Engineer: The target is a bacterial copper chaperone, possibly just one domain of it: MASLTVLSGLIEERHPISTRSRQVMKKQWLMAMIIGLVLAQGAWAAGKHYEMRVDGLACPFCAYGIEKKFKAIEGVEAIDVDLDKGLVSVDTGDEVTFTDEQMKQLFGDSGFTYRSMKVTPR

The starting binder is a nanobody: QVQLQESGGGSVQAGGSLTLSCAASGYTDSLDVEGWFRQAPGKENEGVAAIYTDTGKTTYADSVKGRFTISRDNAKDTVYLRMNSLKPEDTAIYYCASTSKNSESGVTPDYWGQGTQVTVSS

Where do they meet?

Analyst: At a mostly helical site around target Pro60, Phe61, Tyr64, Glu67 and Lys68, reached by all three CDRs and part of the framework. Numbering is sequential along each chain and follows no antibody scheme. Every structure and binding effect here is computed rather than measured.

Engineer: The first step is T99I in CDR3, where the binder's Thr99 rests against target Tyr64. What happens?

Analyst: Predicted affinity increases, and this becomes the current lead. Ile99 touches target Phe61 as well as Tyr64, so a larger, nonpolar side chain probably suits this aromatic pair. Elsewhere, binder Gly106 gains a backbone hydrogen bond to target Gly65, while binder Pro109 loses contact with Phe61.

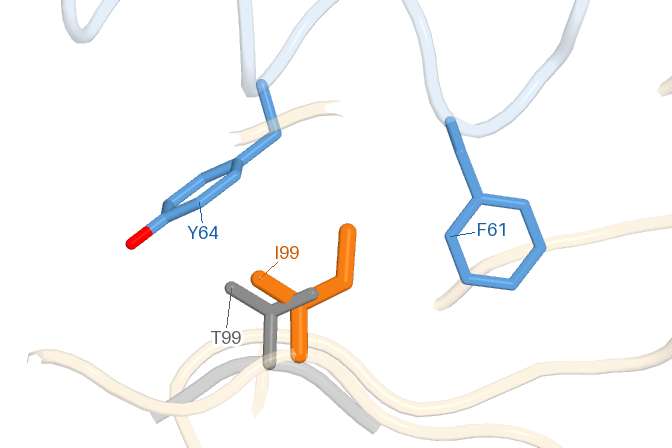
T99I is shown beside target Phe61 and Tyr64, with the old side chain gray, the new one orange and target residues blue. Only one of the repeated predictions is pictured each time, with dashes for its possible hydrogen bonds; the text goes by what most predictions agree on, which may be fewer bonds.

Engineer: Binder Ser103, also in CDR3, hydrogen-bonds through its backbone to target Lys68. What does S103Q do?

Analyst: Predicted affinity is about the same, so the substitution is not kept. Gln103 makes the same bond, which likely depends little on the side chain.

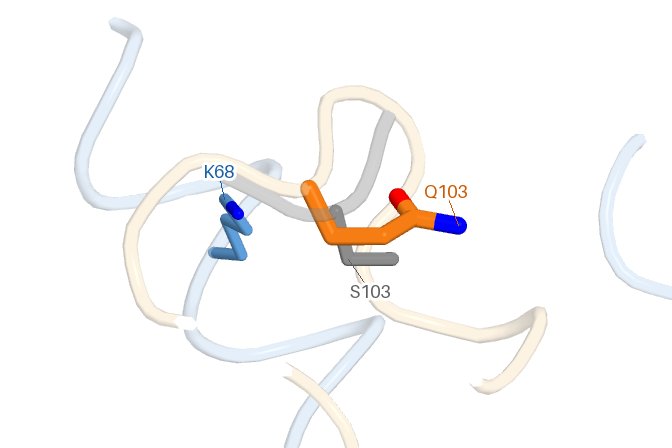
S103Q is shown with target Lys68.

Engineer: How about G106R, at the CDR3 glycine whose backbone bonds to that of target Gly65?

Analyst: It is predicted to destabilize the complex, and glycine stays. Arg106 loses that bond and only grazes target Asp109 and Ser110, although binder Val107 gains contact with target Phe61 and Cys62. Glycine may permit a close backbone approach that arginine disrupts.

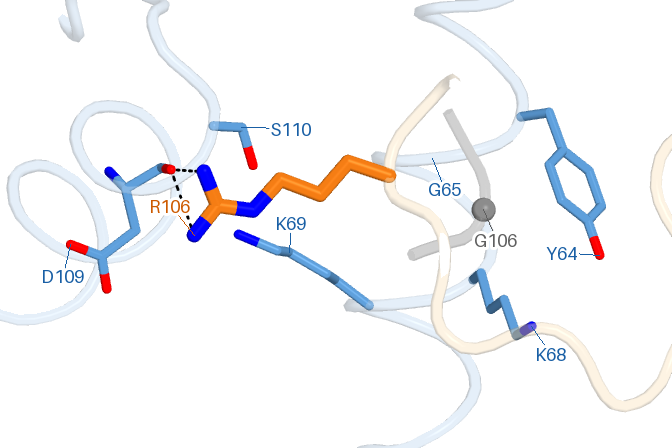
G106R is shown among target Tyr64, Gly65, Lys68, Lys69, Asp109 and Ser110.

Engineer: In the binder's CDR1, Gly35 lies just within reach of target Phe61. What comes of G35S?

Analyst: The variant is predicted to bind worse and is dropped. Ser35 sits against Phe61, and binder Pro109 regains contact with that ring. These added contacts do not explain the decline.

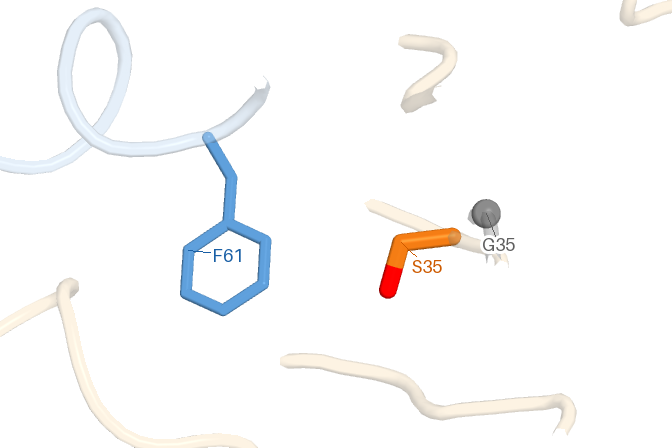
G35S is shown next to target Phe61.

Engineer: And G35A, which puts a methyl group at that same spot near target Phe61?

Analyst: Predicted affinity decreases here too, so Gly35 remains. Binder Ala35 and Pro109 both contact Phe61, but the bond from binder Gly106 to target Gly65 disappears, as does a like-charge approach between binder Asp62 and target Asp84. The lost bond may contribute, but it cannot explain the serine result.

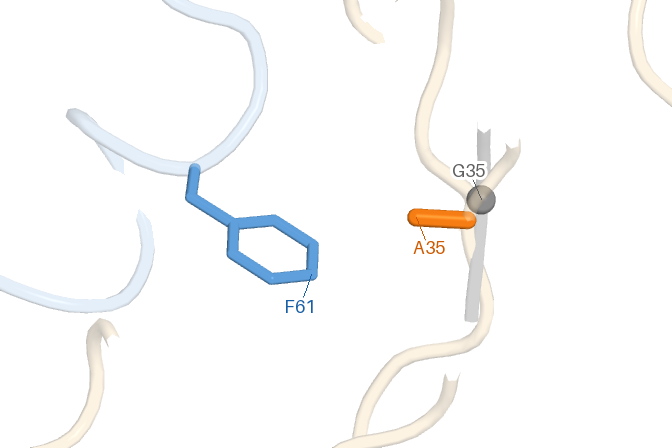
G35A is shown next to target Phe61.

Engineer: Binder Tyr52 in CDR2 lies against target Tyr64 and Glu67, hydrogen-bonding to Glu67 and to the Tyr64 backbone. How does Y52V fare?

Analyst: It is expected to reduce affinity and is set aside. Val52 retains only the contact with Tyr64, and binder Ile99 loses its own contact there, though binder Val107 now meets target Cys62. Valine probably lacks both the reach and the polar group to engage Glu67.

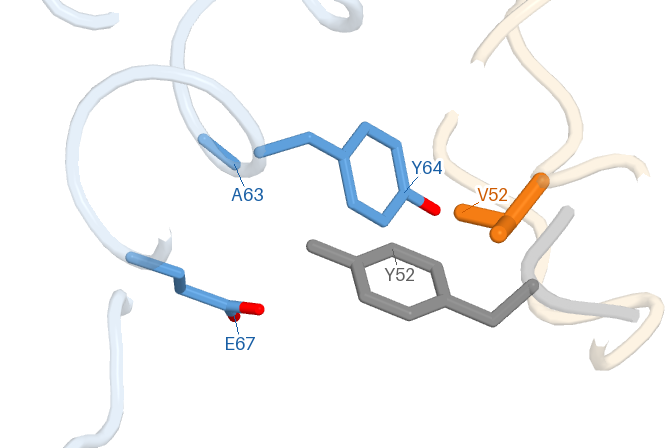
Y52V is shown with target Ala63, Tyr64 and Glu67.

Engineer: The next step pairs Y52N, at that same tyrosine, with V107A in CDR3, where Val107 only skims target Phe61, Cys62 and Gly65. What is the result?

Analyst: The pair is predicted to destabilize the complex, and neither is kept. Asn52 makes little contact with target Tyr64 and loses both hydrogen bonds, while Ala107 skims the same residues as valine. Losing the aromatic ring and its bonds is the likelier cause, but the two effects cannot be separated.

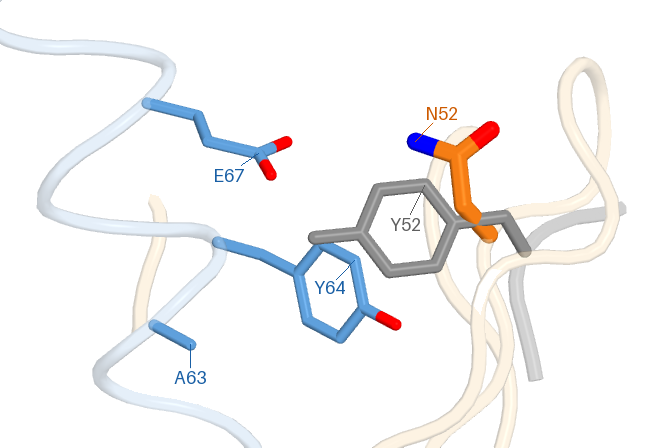
Y52N is shown with target Ala63, Tyr64 and Glu67.

Engineer: What about V107F alone, replacing that valine and its faint contacts with target Phe61, Cys62 and Gly65?

Analyst: This is expected to enhance affinity, and it joins T99I in the current lead. Phe107 nestles against target Cys62, Gly65, Ile66, Lys69, Ser110 and Phe112. The ring appears to fill a partly hydrophobic hollow that valine is too small to occupy.

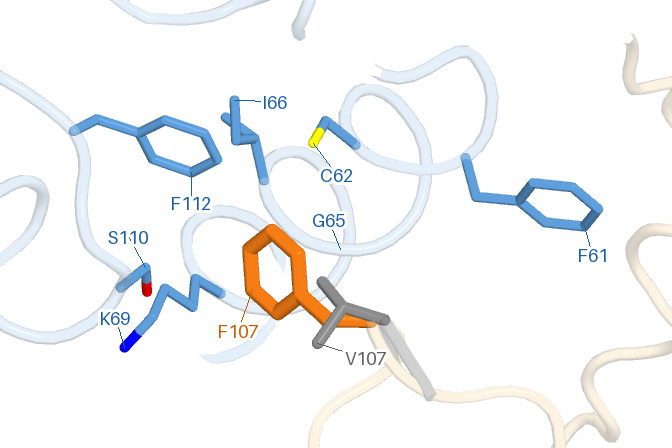
V107F is shown among target Phe61, Cys62, Gly65, Ile66, Lys69, Ser110 and Phe112.

Engineer: Binder Lys101 in CDR3 has a backbone hydrogen bond to target Lys68. What follows from K101I?

Analyst: Predicted binding is essentially unchanged, so lysine stays. Ile101 preserves the backbone bond, suggesting that the positive charge matters little here.

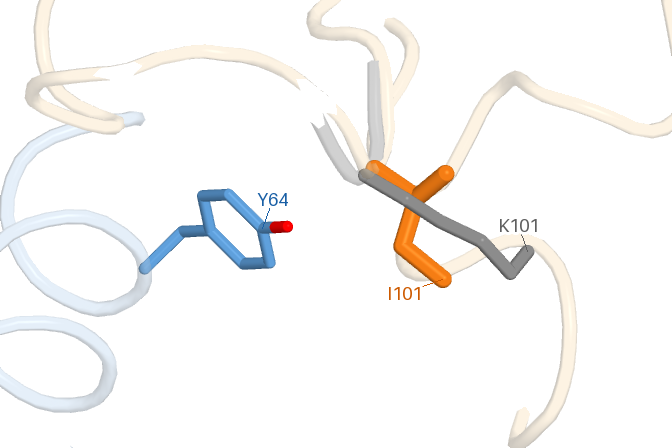
K101I is shown near target Tyr64.

Engineer: In CDR2, binder Lys57 forms a salt bridge with target Glu67. How does K57R compare?

Analyst: It is predicted to bind about as well, and is not adopted. Arg57 keeps the salt bridge and adds a hydrogen bond to the backbone of target Val81. Either positive side chain seems adequate, and the extra bond brings no evident benefit.

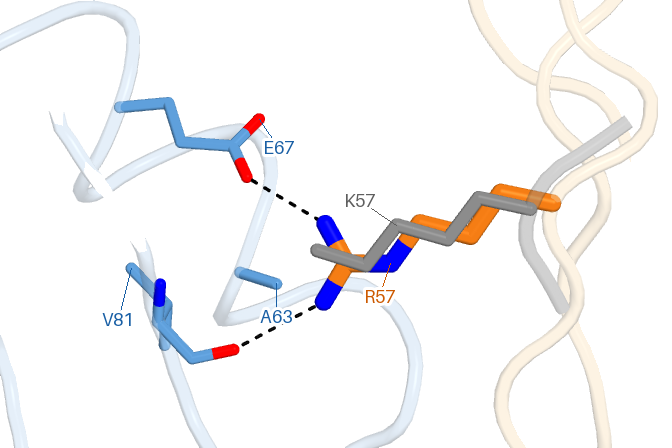
K57R is shown with target Ala63, Glu67 and Val81.

Engineer: Now E34D and G35D come together in CDR1, where Glu34 and Gly35 each lightly brush target Phe61. What do they do?

Analyst: Predicted affinity holds roughly level, and the current lead stands. Asp34 has no consistent target contact, and Asp35 still only brushes Phe61. Binder Val33 loses contact with that ring, and binder Gly106 loses its bond to target Gly65. The contacts do not explain why this pair is tolerated when serine or alanine at 35 is not. Both position 34 and position 107 differ from those steps, so context may matter.

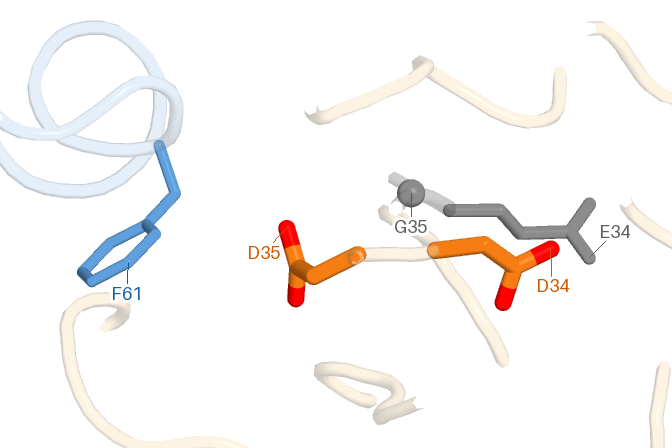
E34D and G35D are shown beside target Phe61.

Engineer: Binder Thr59 in CDR2 touches target Pro60 and Leu83 and hydrogen-bonds to the Pro60 backbone. What is the effect of T59L?

Analyst: It is predicted to stabilize the complex and is carried forward. Leu59 gives up the hydrogen bond but stays against Pro60 and Leu83. Both are nonpolar, so a better hydrophobic fit plausibly outweighs the lost bond.

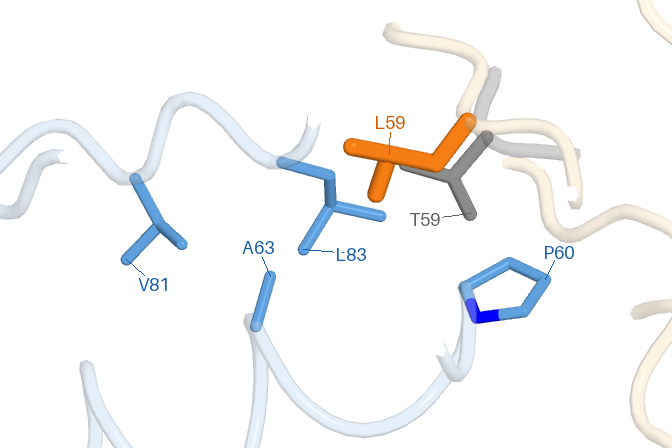
T59L is shown with target Pro60, Ala63, Val81 and Leu83.

Engineer: In CDR1, binder Asp32 leans on target Tyr64 and hydrogen-bonds to it. What about D32E?

Analyst: There is no appreciable change in predicted affinity, so aspartate remains. Glu32 keeps both interactions, and binder Leu59 picks up target Ala63. Either length of acidic side chain appears to fit.

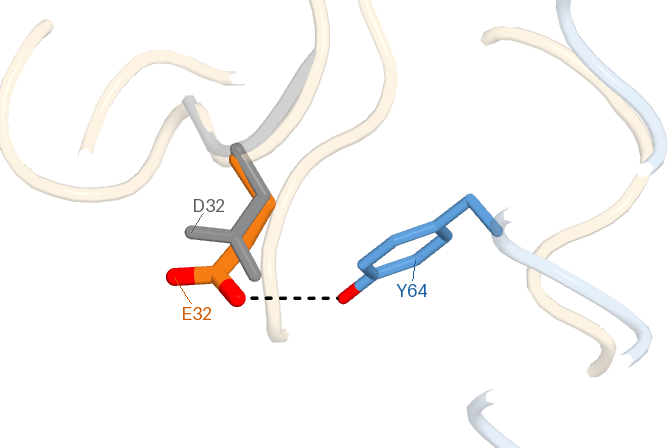
D32E is shown beside target Tyr64.

Engineer: Take V33I with F107K. Binder Val33 in CDR1 contacts target Phe61 and Tyr64, while binder Phe107 occupies the hollow by target Ile66 and Phe112. How does that step turn out?

Analyst: Predicted affinity decreases sharply, and both are discarded. Ile33 keeps valine's partners, but Lys107 trades all the ring's packing for a hydrogen bond to the backbone of target Asp109. Binder Tyr52 also loses its bond to the target Tyr64 backbone. Replacing the ring with a charged chain is probably the main cost, although V33I is not assessed alone.

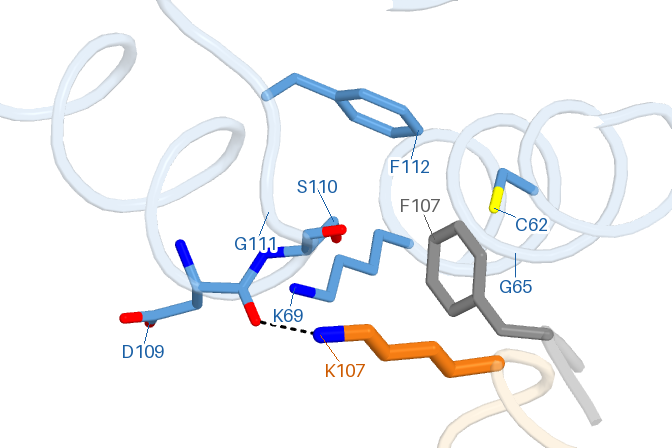
F107K is shown among target Cys62, Gly65, Lys69, Asp109, Ser110, Gly111 and Phe112.

Engineer: And Y52W with S105D? Binder Tyr52 has its packing and hydrogen bonds with target Tyr64 and Glu67, while Ser105 in CDR3 hardly reaches target Gly65 and Lys68.

Analyst: This design is predicted to bind better and becomes the current lead. Trp52 loses the bond to the Tyr64 backbone, keeps one to Glu67, and covers target Ala63 along with both residues. Asp105 stays as peripheral as serine, and binder framework residue Phe37 gains contact with target Cys59. The broader ring may cover the helix better, and aspartate may complement the charge of Lys68, but neither substitution can take the credit alone.

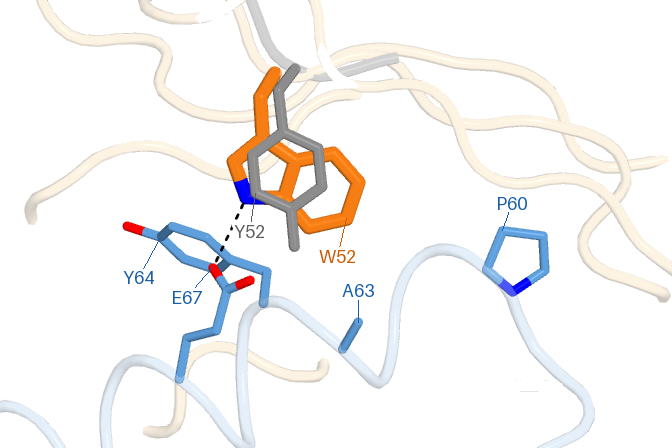
Y52W is shown with target Pro60, Ala63, Tyr64 and Glu67.

Engineer: Which design is best overall?

Analyst: The one carrying Y52W, T59L, T99I, S105D and V107F. It is predicted to bind far better than the starting nanobody, with a confidently modelled interface. Its sequence is: QVQLQESGGGSVQAGGSLTLSCAASGYTDSLDVEGWFRQAPGKENEGVAAIWTDTGKTLYADSVKGRFTISRDNAKDTVYLRMNSLKPEDTAIYYCASISKNSEDGFTPDYWGQGTQVTVSS

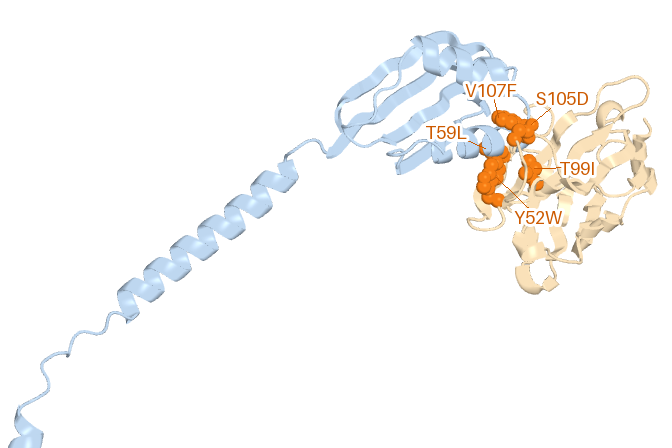
The whole final complex is shown with the target pale blue, the binder pale orange and side chains that differ from the start as orange spheres.

Engineer: So what does this target want from a binder?

Analyst: The predictions favor nonpolar coverage of the target helix and its flanks. That means phenylalanine at binder 107 beside target Ile66 and Phe112, isoleucine at 99 against target Phe61 and Tyr64, and leucine at 59 against target Pro60 and Leu83. At binder 52 they favor a large aromatic that can hydrogen-bond to target Glu67, with tryptophan assessed only alongside Asp105. Binder Val33, Phe37 and Ala50 complete the packing around target Phe61.

Around that core, the favored design has an acid at binder 32 for target Tyr64, and positive side chains at binder 57 and 65 for target Glu67 and Asp84. Binder positions 101 and 103 bond through their backbones and tolerate the substitutions tried, whereas 106 prefers glycine to arginine.

The predictions argue against a small residue at binder 52, probably against lysine at 107, and against serine or alanine alone at 35. An added contact or hydrogen bond does not by itself raise predicted affinity, so they favor first matching each side chain's size and polarity to the surface it faces.